# Side-chain replacements in a minibinder for D-xylose 1-dehydrogenase

The target is a bacterial D-xylose 1-dehydrogenase, an enzyme that oxidises the sugar xylose. Its site for the binder is built largely from loops and helices and mixes charged, polar and hydrophobic patches.

Target sequence: MKDLFSLKGRTALITGGSRGIGKMIAEGFLHQGAKVYISARKGGALEETATELSAIGPCIPLVVDASGLDGAQKMADAFLGHEDTLDILVNNAGAAWGAPFDEFPENGWDKVMDLNVKTPFFLTQKLHEALKRGGAKGHLAKVINIASIDGVSVNQQETYSYAASKAGLIHLTKRMALRLITDNIAVTAIAPGAFASDMNRLARDHADVVSQAIPARRVGTADDMAGAAIFLASRAGDYVVGSTLIVDGGVTHARSGYAVS

Starting minibinder, 89 residues: GYEVMKETKRKLYGFLKQLYEIMKKDDEYEKDDVKAQKELADEVKNGGEVITLEEFKEAKKKFSAIDIAPNYEFADRFLEKLENMLKNA

The predicted pose of the binder on its target:
Amino acid sequence: MKDLFSLKGRTALITGGSRGIGKMIAEGFLHQGAKVYISARKGGALEETATELSAIGPCIPLVVDASGLDGAQKMADAFLGHEDTLDILVNNAGAAWGAPFDEFPENGWDKVMDLNVKTPFFLTQKLHEALKRGGAKGHLAKVINIASIDGVSVNQQETYSYAASKAGLIHLTKRMALRLITDNIAVTAIAPGAFASDMNRLARDHADVVSQAIPARRVGTADDMAGAAIFLASRAGDYVVGSTLIVDGGVTHARSGYAVS
Amino acid sequence: GYEVMKETKRKLYGFLKQLYEIMKKDDEYEKDDVKAQKELADEVKNGGEVITLEEFKEAKKKFSAIDIAPNYEFADRFLEKLENMLKNA
């Protein structure tokens, strides 16, 4: 049982990898020896991130808007221009929208559903043959959908389409897992809580507030997210199929029913 | 009381301003969202010496319309705590 967590020889594609959770996962995969493609709609921050992460291992930027069916096709075409085989797909690109119930607009619905639900499905579909080739190399290919604890429980924010999209993605993960395991492709989800990669100073400056709001008394770090993603993406995760891993410092399941100040 | 409302305003403004500075430096944020974030931070700064629960809820409503990904879950926990402090003041 050596090298349970190694990603050497594996190629990954991470949507929304310029910042935040996507960047954390990209960095973690590179440290485990993967070749990593990261994507974003715009090239500025993405190219800076790819340069930064290239100090660790091969990190290639793909400037593509992955939203919807057309975006999924463009993303697949861009990736397949570089690679024939895909071992790990991380569907992380996402949008949110909040508004009061009576003022919630249709475009806040459509934007979120297209990127958070339609894209993971259709991008996986258009990369299916590449994933099957990954699954034919003596290990499982992996699809990891980045959901949210807002898809598992509710909070006070009026993010109706976001919550629906993340709950839908969690359930869609199960349905895709059933079909794709027959092709040696394991599909899972991560449901993150509060992570603040670009807000680490903000988290430190407000530590007293955060310690009261999260049972673990801190926000998640890059190590917390990378560890979860590496587990699912590696040999170590091969028996996890269709499941959602909650990574939230206890917010969903380890809180009392009373908020104490 | 008054001191809780004063402290909550300070914390809310500090959070909104720092988030604006993060968003301003990152081209993945839409120009309209960056502008809205700055305007909200300025509105909170330029309000009275304290923030009431009603004013906090109004600020939160405006904030919810700003696309701050990937920071949304952090903001949720922070704002939830501040609102509860005001409710218990």

All structures and binding effects described here are computed, not measured. Each step makes replacements in the template, meaning the best binder so far, and is judged against it.

## The binder's loops and fourth helix

Q: Binder Asp27 hydrogen-bonds to the backbone of target Gly44 and Ala45, and binder Glu73 to target Ser148 and Tyr162. Do D27P and E73H make this a weaker binder?

A: Yes, it is predicted to be weaker, and the template stays. No reliable pose emerges, so the new contacts are unknown. Proline cannot reproduce aspartate's hydrogen bonds, and histidine may miss glutamate's partners; either could be responsible.

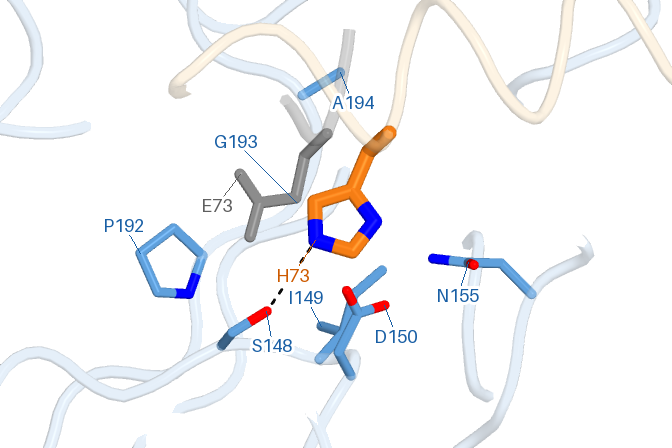
E73H is shown near target Ser148, Asp150 and Gly193, with the old side chain gray, the new one orange and target residues blue. Here and below, any dashes link polar atoms that lie close in one sampled model; the description keeps to bonds found in a majority of the models.

Q: Binder Pro70 rests against target Arg19 and Gly20, and binder Phe78 against target His206 and Val209. Do P70E and F78Q impair binding?

A: Yes, predicted binding is impaired, and both are dropped. The binder cannot be placed with confidence. Losing proline's rigidity, or putting a polar amide on a partly hydrophobic patch, may explain this.

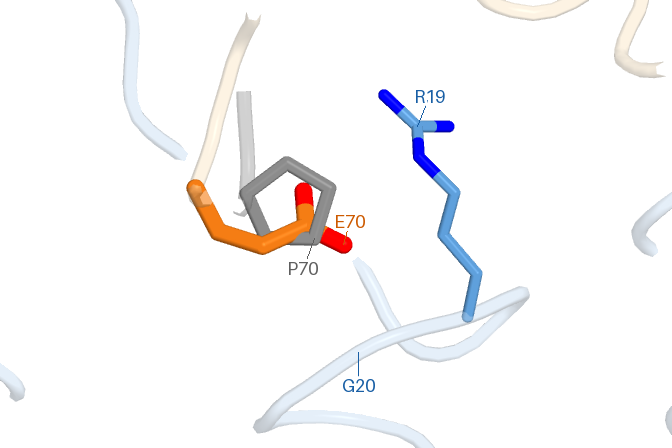
P70E is shown beside target Arg19 and Gly20.

Q: Binder Asp27 touches target Gly44, while binder Glu28 lies against target Arg19 and Ala40 and hydrogen-bonds to the Lys42 backbone. Would D27S and E28L tighten or loosen the grip?

A: Loosen it, in the prediction, so neither is kept. The pose is uncertain, but serine may be a poor substitute for aspartate, and leucine may sit badly among the target's basic side chains.

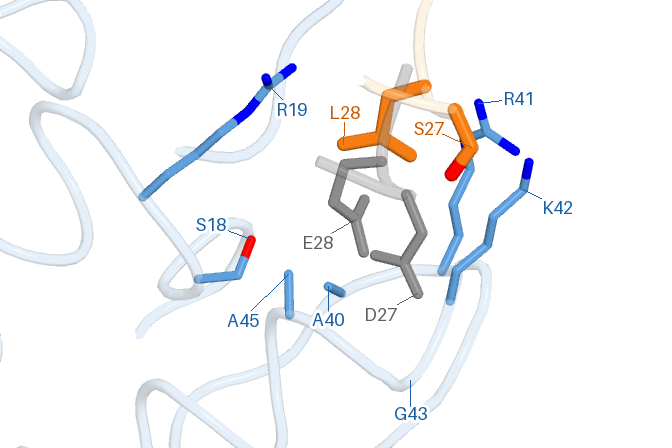
D27S and E28L appear with target Arg19, Arg41, Lys42 and Ala45.

Q: Binder Glu28 bonds to the target's Lys42 backbone, and binder Asp67 forms a salt bridge with target Lys111. Would you expect E28A and D67N to destabilise the complex?

A: No, computed stability stays about the same, and the template is unchanged. Ala28 only grazes target Arg19 and Arg41, while Asn67 hydrogen-bonds to the target's Ala96 backbone. Binder Lys60 also gains a hydrogen bond to target Gln156. The new bonds may offset the losses, or the old contacts may contribute little.

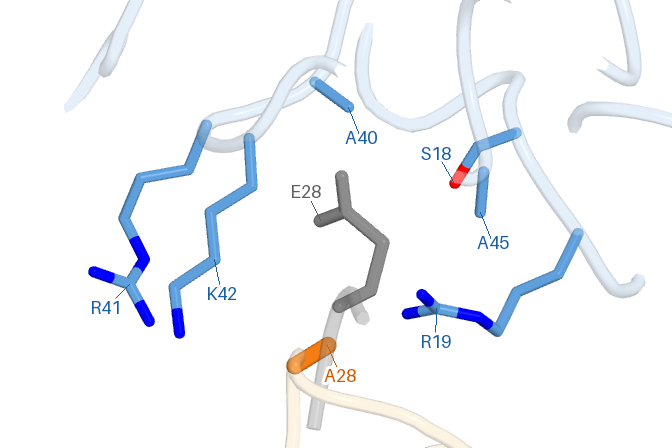
E28A appears with target Arg19, Ala40, Arg41 and Lys42.

Q: Binder Glu28 sits against target Arg19 and Ala40, and binder Asp76 hydrogen-bonds to target Asn155 and Gln157, close to Asp150. Is E28F with D76L a neutral change for binding?

A: No, it is predicted to be detrimental and is set aside. There is no trustworthy pose to inspect. Both replacements put hydrophobic groups where acids make hydrogen bonds, which plausibly outweighs any relief of repulsion from target Asp150.

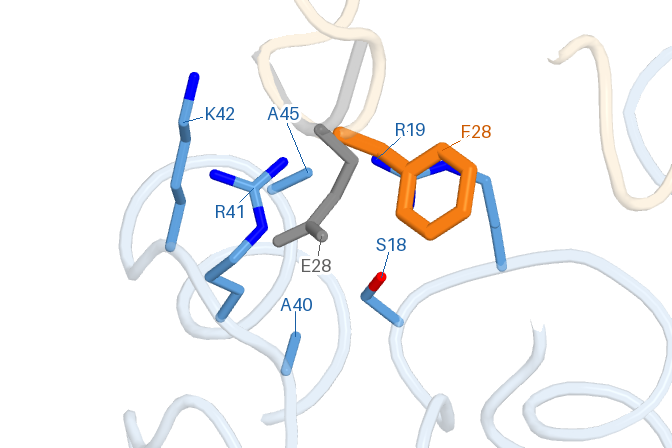
E28F is drawn among target Arg19, Ala40, Arg41 and Lys42.

## The binder's first and fourth helices

Q: Binder Tyr72 leans on target Thr159. Binder Arg77 touches target Ile214 and Val251, near the like-charged Arg255. Do Y72K and R77K make this a weaker binder?

A: No, a far stronger one by prediction, and it becomes the template. Lys72 forms a salt bridge with target Asp150, hydrogen-bonds to Thr159 and lies along Ala96 and Tyr162. Lys77 touches target Ala213 and is no longer close to Arg255.

Target Asp150 has two binder acids nearby, Glu73 and Asp76, so a positive charge there probably eases their repulsion. The step does not separate this from the effect of Lys77.

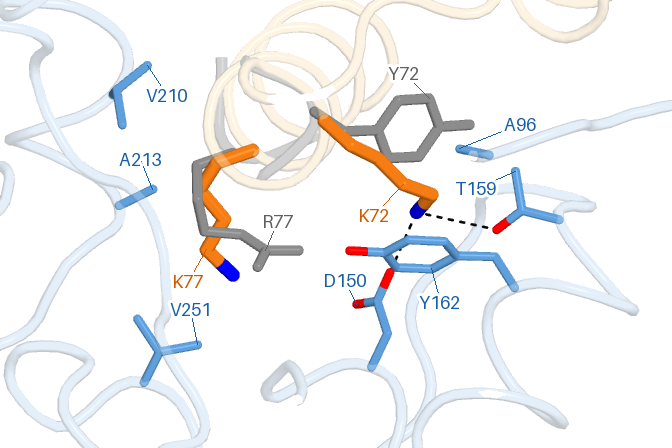
Y72K and R77K are shown with target Asp150, Thr159, Tyr162 and Ala213.

Q: Binder Gln18 hydrogen-bonds to target Asp205 and His206, and binder Phe78 covers target His206, Val209 and Val210. Do Q18D and F78L impair binding?

A: No, they improve predicted binding, and both join the template. Asp18 keeps the bond to target His206 and adds a salt bridge with Arg201, although it sits near the negative Asp205. Leu78 still meets target His206 and Val210. The gain could come from the new charge pair, the fit of a smaller hydrophobic side chain, or both.

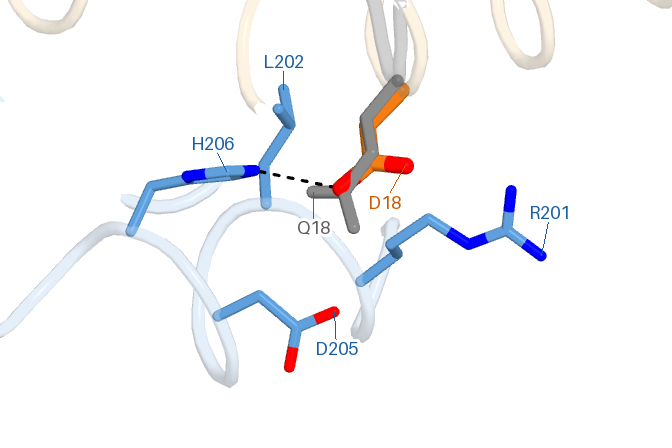
Q18D is shown with target Arg201, Leu202, Asp205 and His206.

Q: Binder Lys72 pairs with target Asp150, and binder Asp76 hydrogen-bonds to target Asn155. Would K72H and D76H tighten or loosen the grip?

A: Loosen it, as modelled, so the template stands. His72 hydrogen-bonds to target Asp150 but forms no salt bridge. His76 touches target Gln157 and Thr159 and lacks the bond to Asn155. Histidine is mostly uncharged, so it probably replaces neither charged group well.

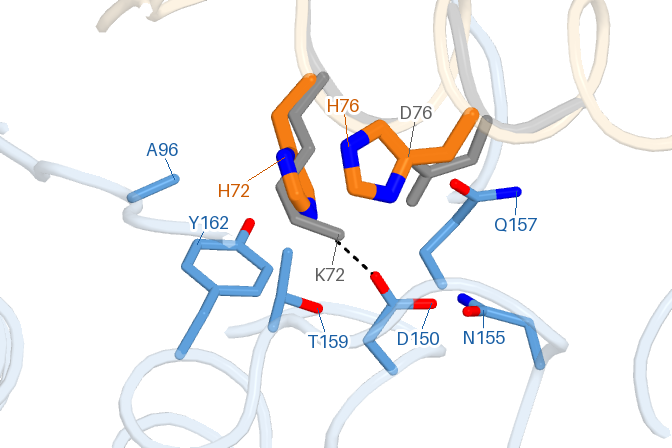
K72H and D76H appear with target Asp150, Asn155, Gln157 and Thr159.

Q: Binder Lys81, in the fourth helix, lies against target Val209 and Gln212. Would you expect K81V to destabilise the complex?

A: No, the complex is predicted to be stabilised, and K81V is carried forward. Val81 keeps only the contact with target Val209, while binder Lys77 gains one with target Val251. This lone replacement earns the credit, perhaps because a compact hydrophobic group suits Val209 better than a flexible, charged one.

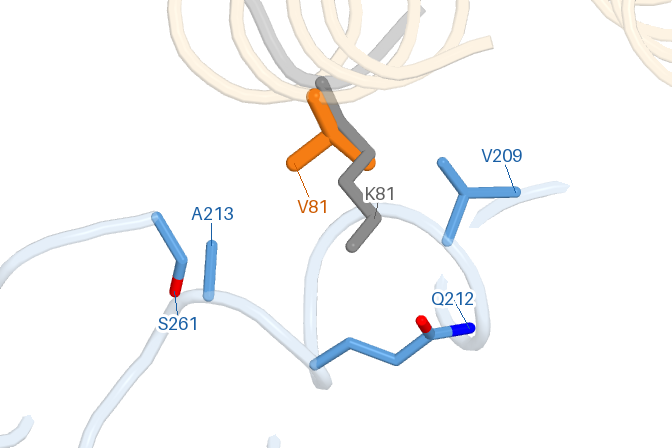
K81V is drawn near target Val209, Gln212 and Ala213.

## The acidic loop and the start of the fourth helix

Q: Binder Glu28 and Glu30 both form salt bridges with target Arg41, and Glu28 also bonds to the target backbone at Arg41 and Lys42. Is E28I with E30A neutral for binding?

A: No, it is computed to be detrimental and is not kept. Ile28 touches only target Arg19, and Ala30 scarcely reaches Arg41. Removing both acids leaves that arginine without its salt bridges, a likely source of the loss.

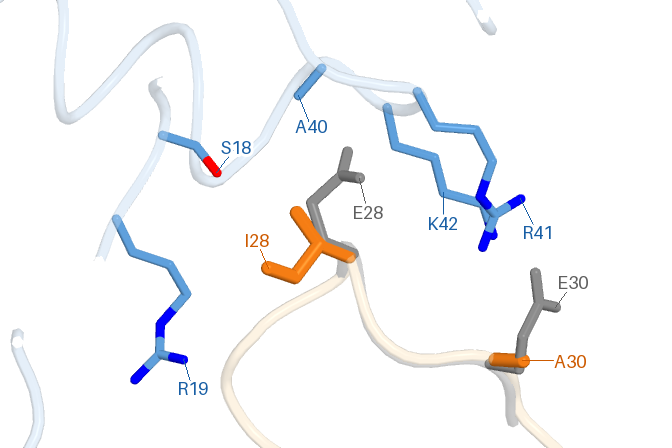
E28I and E30A are shown with target Arg19, Arg41 and Lys42.

Q: Binder Lys72 pairs with target Asp150, while binder Phe74 nestles among target Ala196, Leu202, His206, Ala207, Val210 and Val219. Do K72V and F74W make this a weaker binder?

A: Yes, far weaker in the prediction, and the template stays. Val72 reaches only target Tyr162, and Trp74 meets target Ala194 and Leu202 while missing the rest of the pocket. The lost salt bridge and an oversized ring may both contribute.

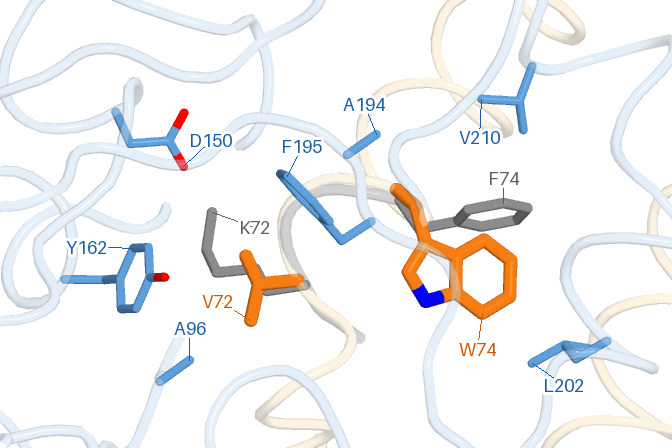
K72V and F74W appear with target Asp150, Tyr162, Ala194 and Leu202.

Q: Binder Pro70 rests on target Arg19 and Gly20, and binder Lys72 bonds to target Asp150 and Thr159. Do P70Q and K72S impair binding?

A: Yes, predicted binding is severely impaired, and both are discarded. No dependable pose is available. Serine is presumably too short to replace lysine and lacks its charge, while glutamine may slacken the loop before the helix.

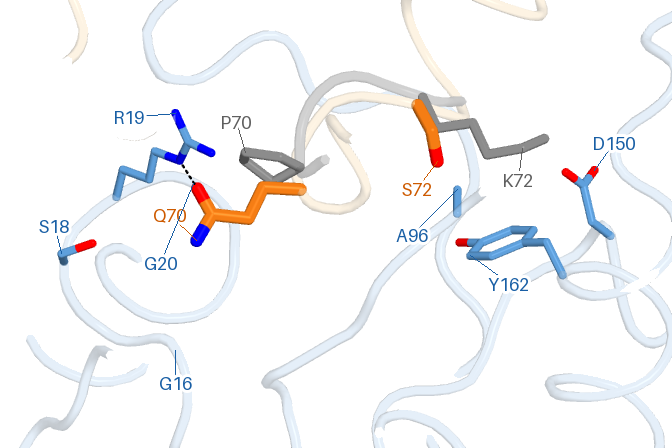
P70Q and K72S are drawn with target Arg19, Gly20, Asp150 and Tyr162.

Q: Binder Glu28 pairs with target Arg41, and binder Glu73 hydrogen-bonds to target Ser148 and Tyr162. Would E28D and E73F tighten or loosen the grip?

A: Loosen it greatly, as computed, so neither is kept. Asp28 forms salt bridges with target Arg19 and Arg41 but loses the Lys42 backbone bond. Phe73 presses against target Ile149, Asp150, Gly193 and Ala194 without hydrogen bonding. A nonpolar ring in this polar spot seems the likelier cause, though the step does not isolate it.

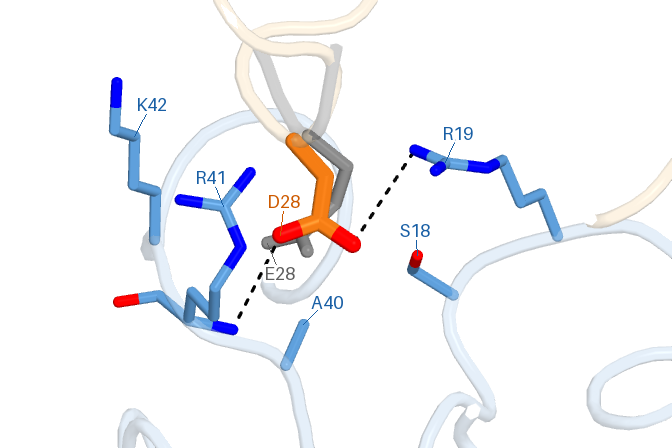
E28D is shown beside target Arg19, Arg41 and Lys42.

## The binder's first and third helices

Q: Binder Phe15 lies against target Leu202 and His206. Would you expect F15V to destabilise the complex?

A: Yes, the modelled complex is destabilised, so Phe15 stays. Val15 touches the same residues, but binder Ile22 loses contact with target Leu202, and binder Phe74 with target His206. Other contacts form, so the explanation is incomplete; valine may simply fill the space less well.

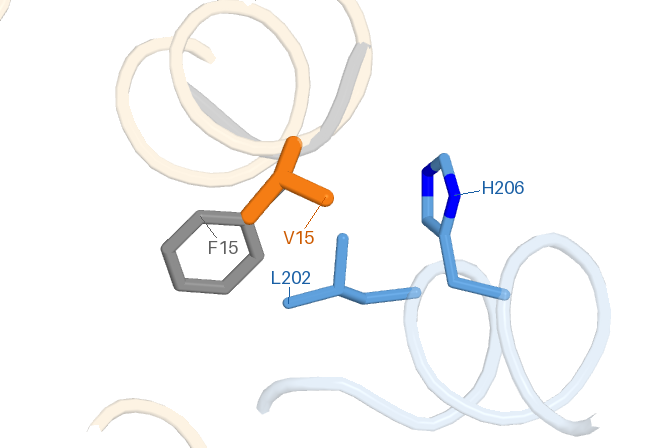
F15V appears with target Leu202 and His206.

Q: Binder Leu19 touches target Leu202, and binder Ser64 hydrogen-bonds to the target's Gly98 backbone through both its side chain and its backbone. Is L19E with S64L neutral for binding?

A: No, it is predicted to be beneficial, and both enter the template. Glu19 makes no lasting target contact. Leu64 keeps the backbone bond to target Gly98 and reaches Gln157, which also gains a hydrogen bond from binder Lys60. Added packing there may explain the gain, but a contribution from Glu19 cannot be excluded.

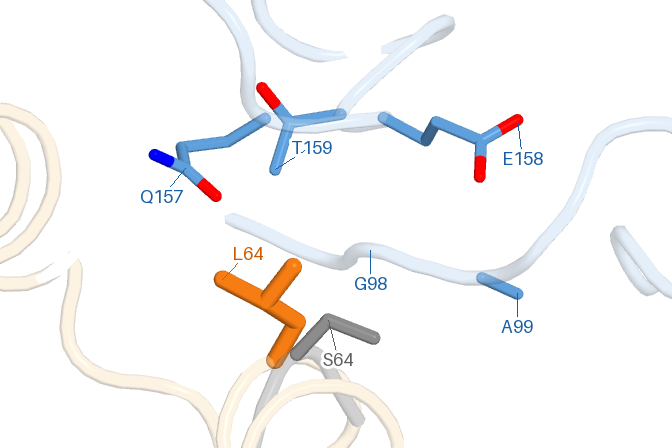
S64L is shown with target Gly98, Gln157 and Thr159.

## The whole interface

The best design carries Q18D, L19E, S64L, Y72K, R77K, F78L and K81V. It is predicted to bind far better than the start, with a confidently modelled interface.

Final sequence: GYEVMKETKRKLYGFLKDEYEIMKKDDEYEKDDVKAQKELADEVKNGGEVITLEEFKEAKKKFLAIDIAPNKEFADKLLEVLENMLKNA

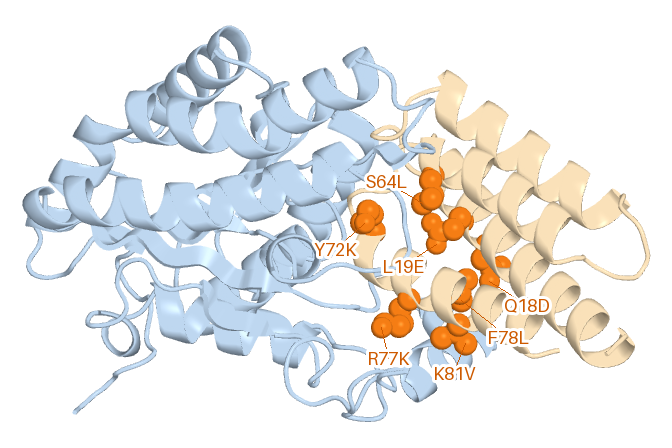
The final complex shows the target in pale blue and the binder in pale orange, with side chains that differ from the start as orange spheres.

The predictions favor a binder whose fourth helix matches both polar and hydrophobic surface. On the polar side, they favor a long, positive Lys72 for target Asp150, Glu73 for target Ser148 and Tyr162, and Asp76 for target Asn155. On the hydrophobic side, they favor binder Phe74, Leu78 and Val81, supported by Phe15, against the target helix bearing His206, Val209 and Val210.

Elsewhere, they favor an acidic binder loop facing target Arg19 and Arg41, and proline at binder position 70. Binder Asp18 bonds to target His206, although its Arg201 salt bridge is absent from the final model, and binder Leu64 lies against target Gly98 and Gln157.

They disfavor bulky hydrophobic residues at binder position 28, short or uncharged ones at 72, rings at 73, tryptophan at 74 and valine at 15. Only K81V and F15V are tested alone, so the other preferences are inferences from paired replacements.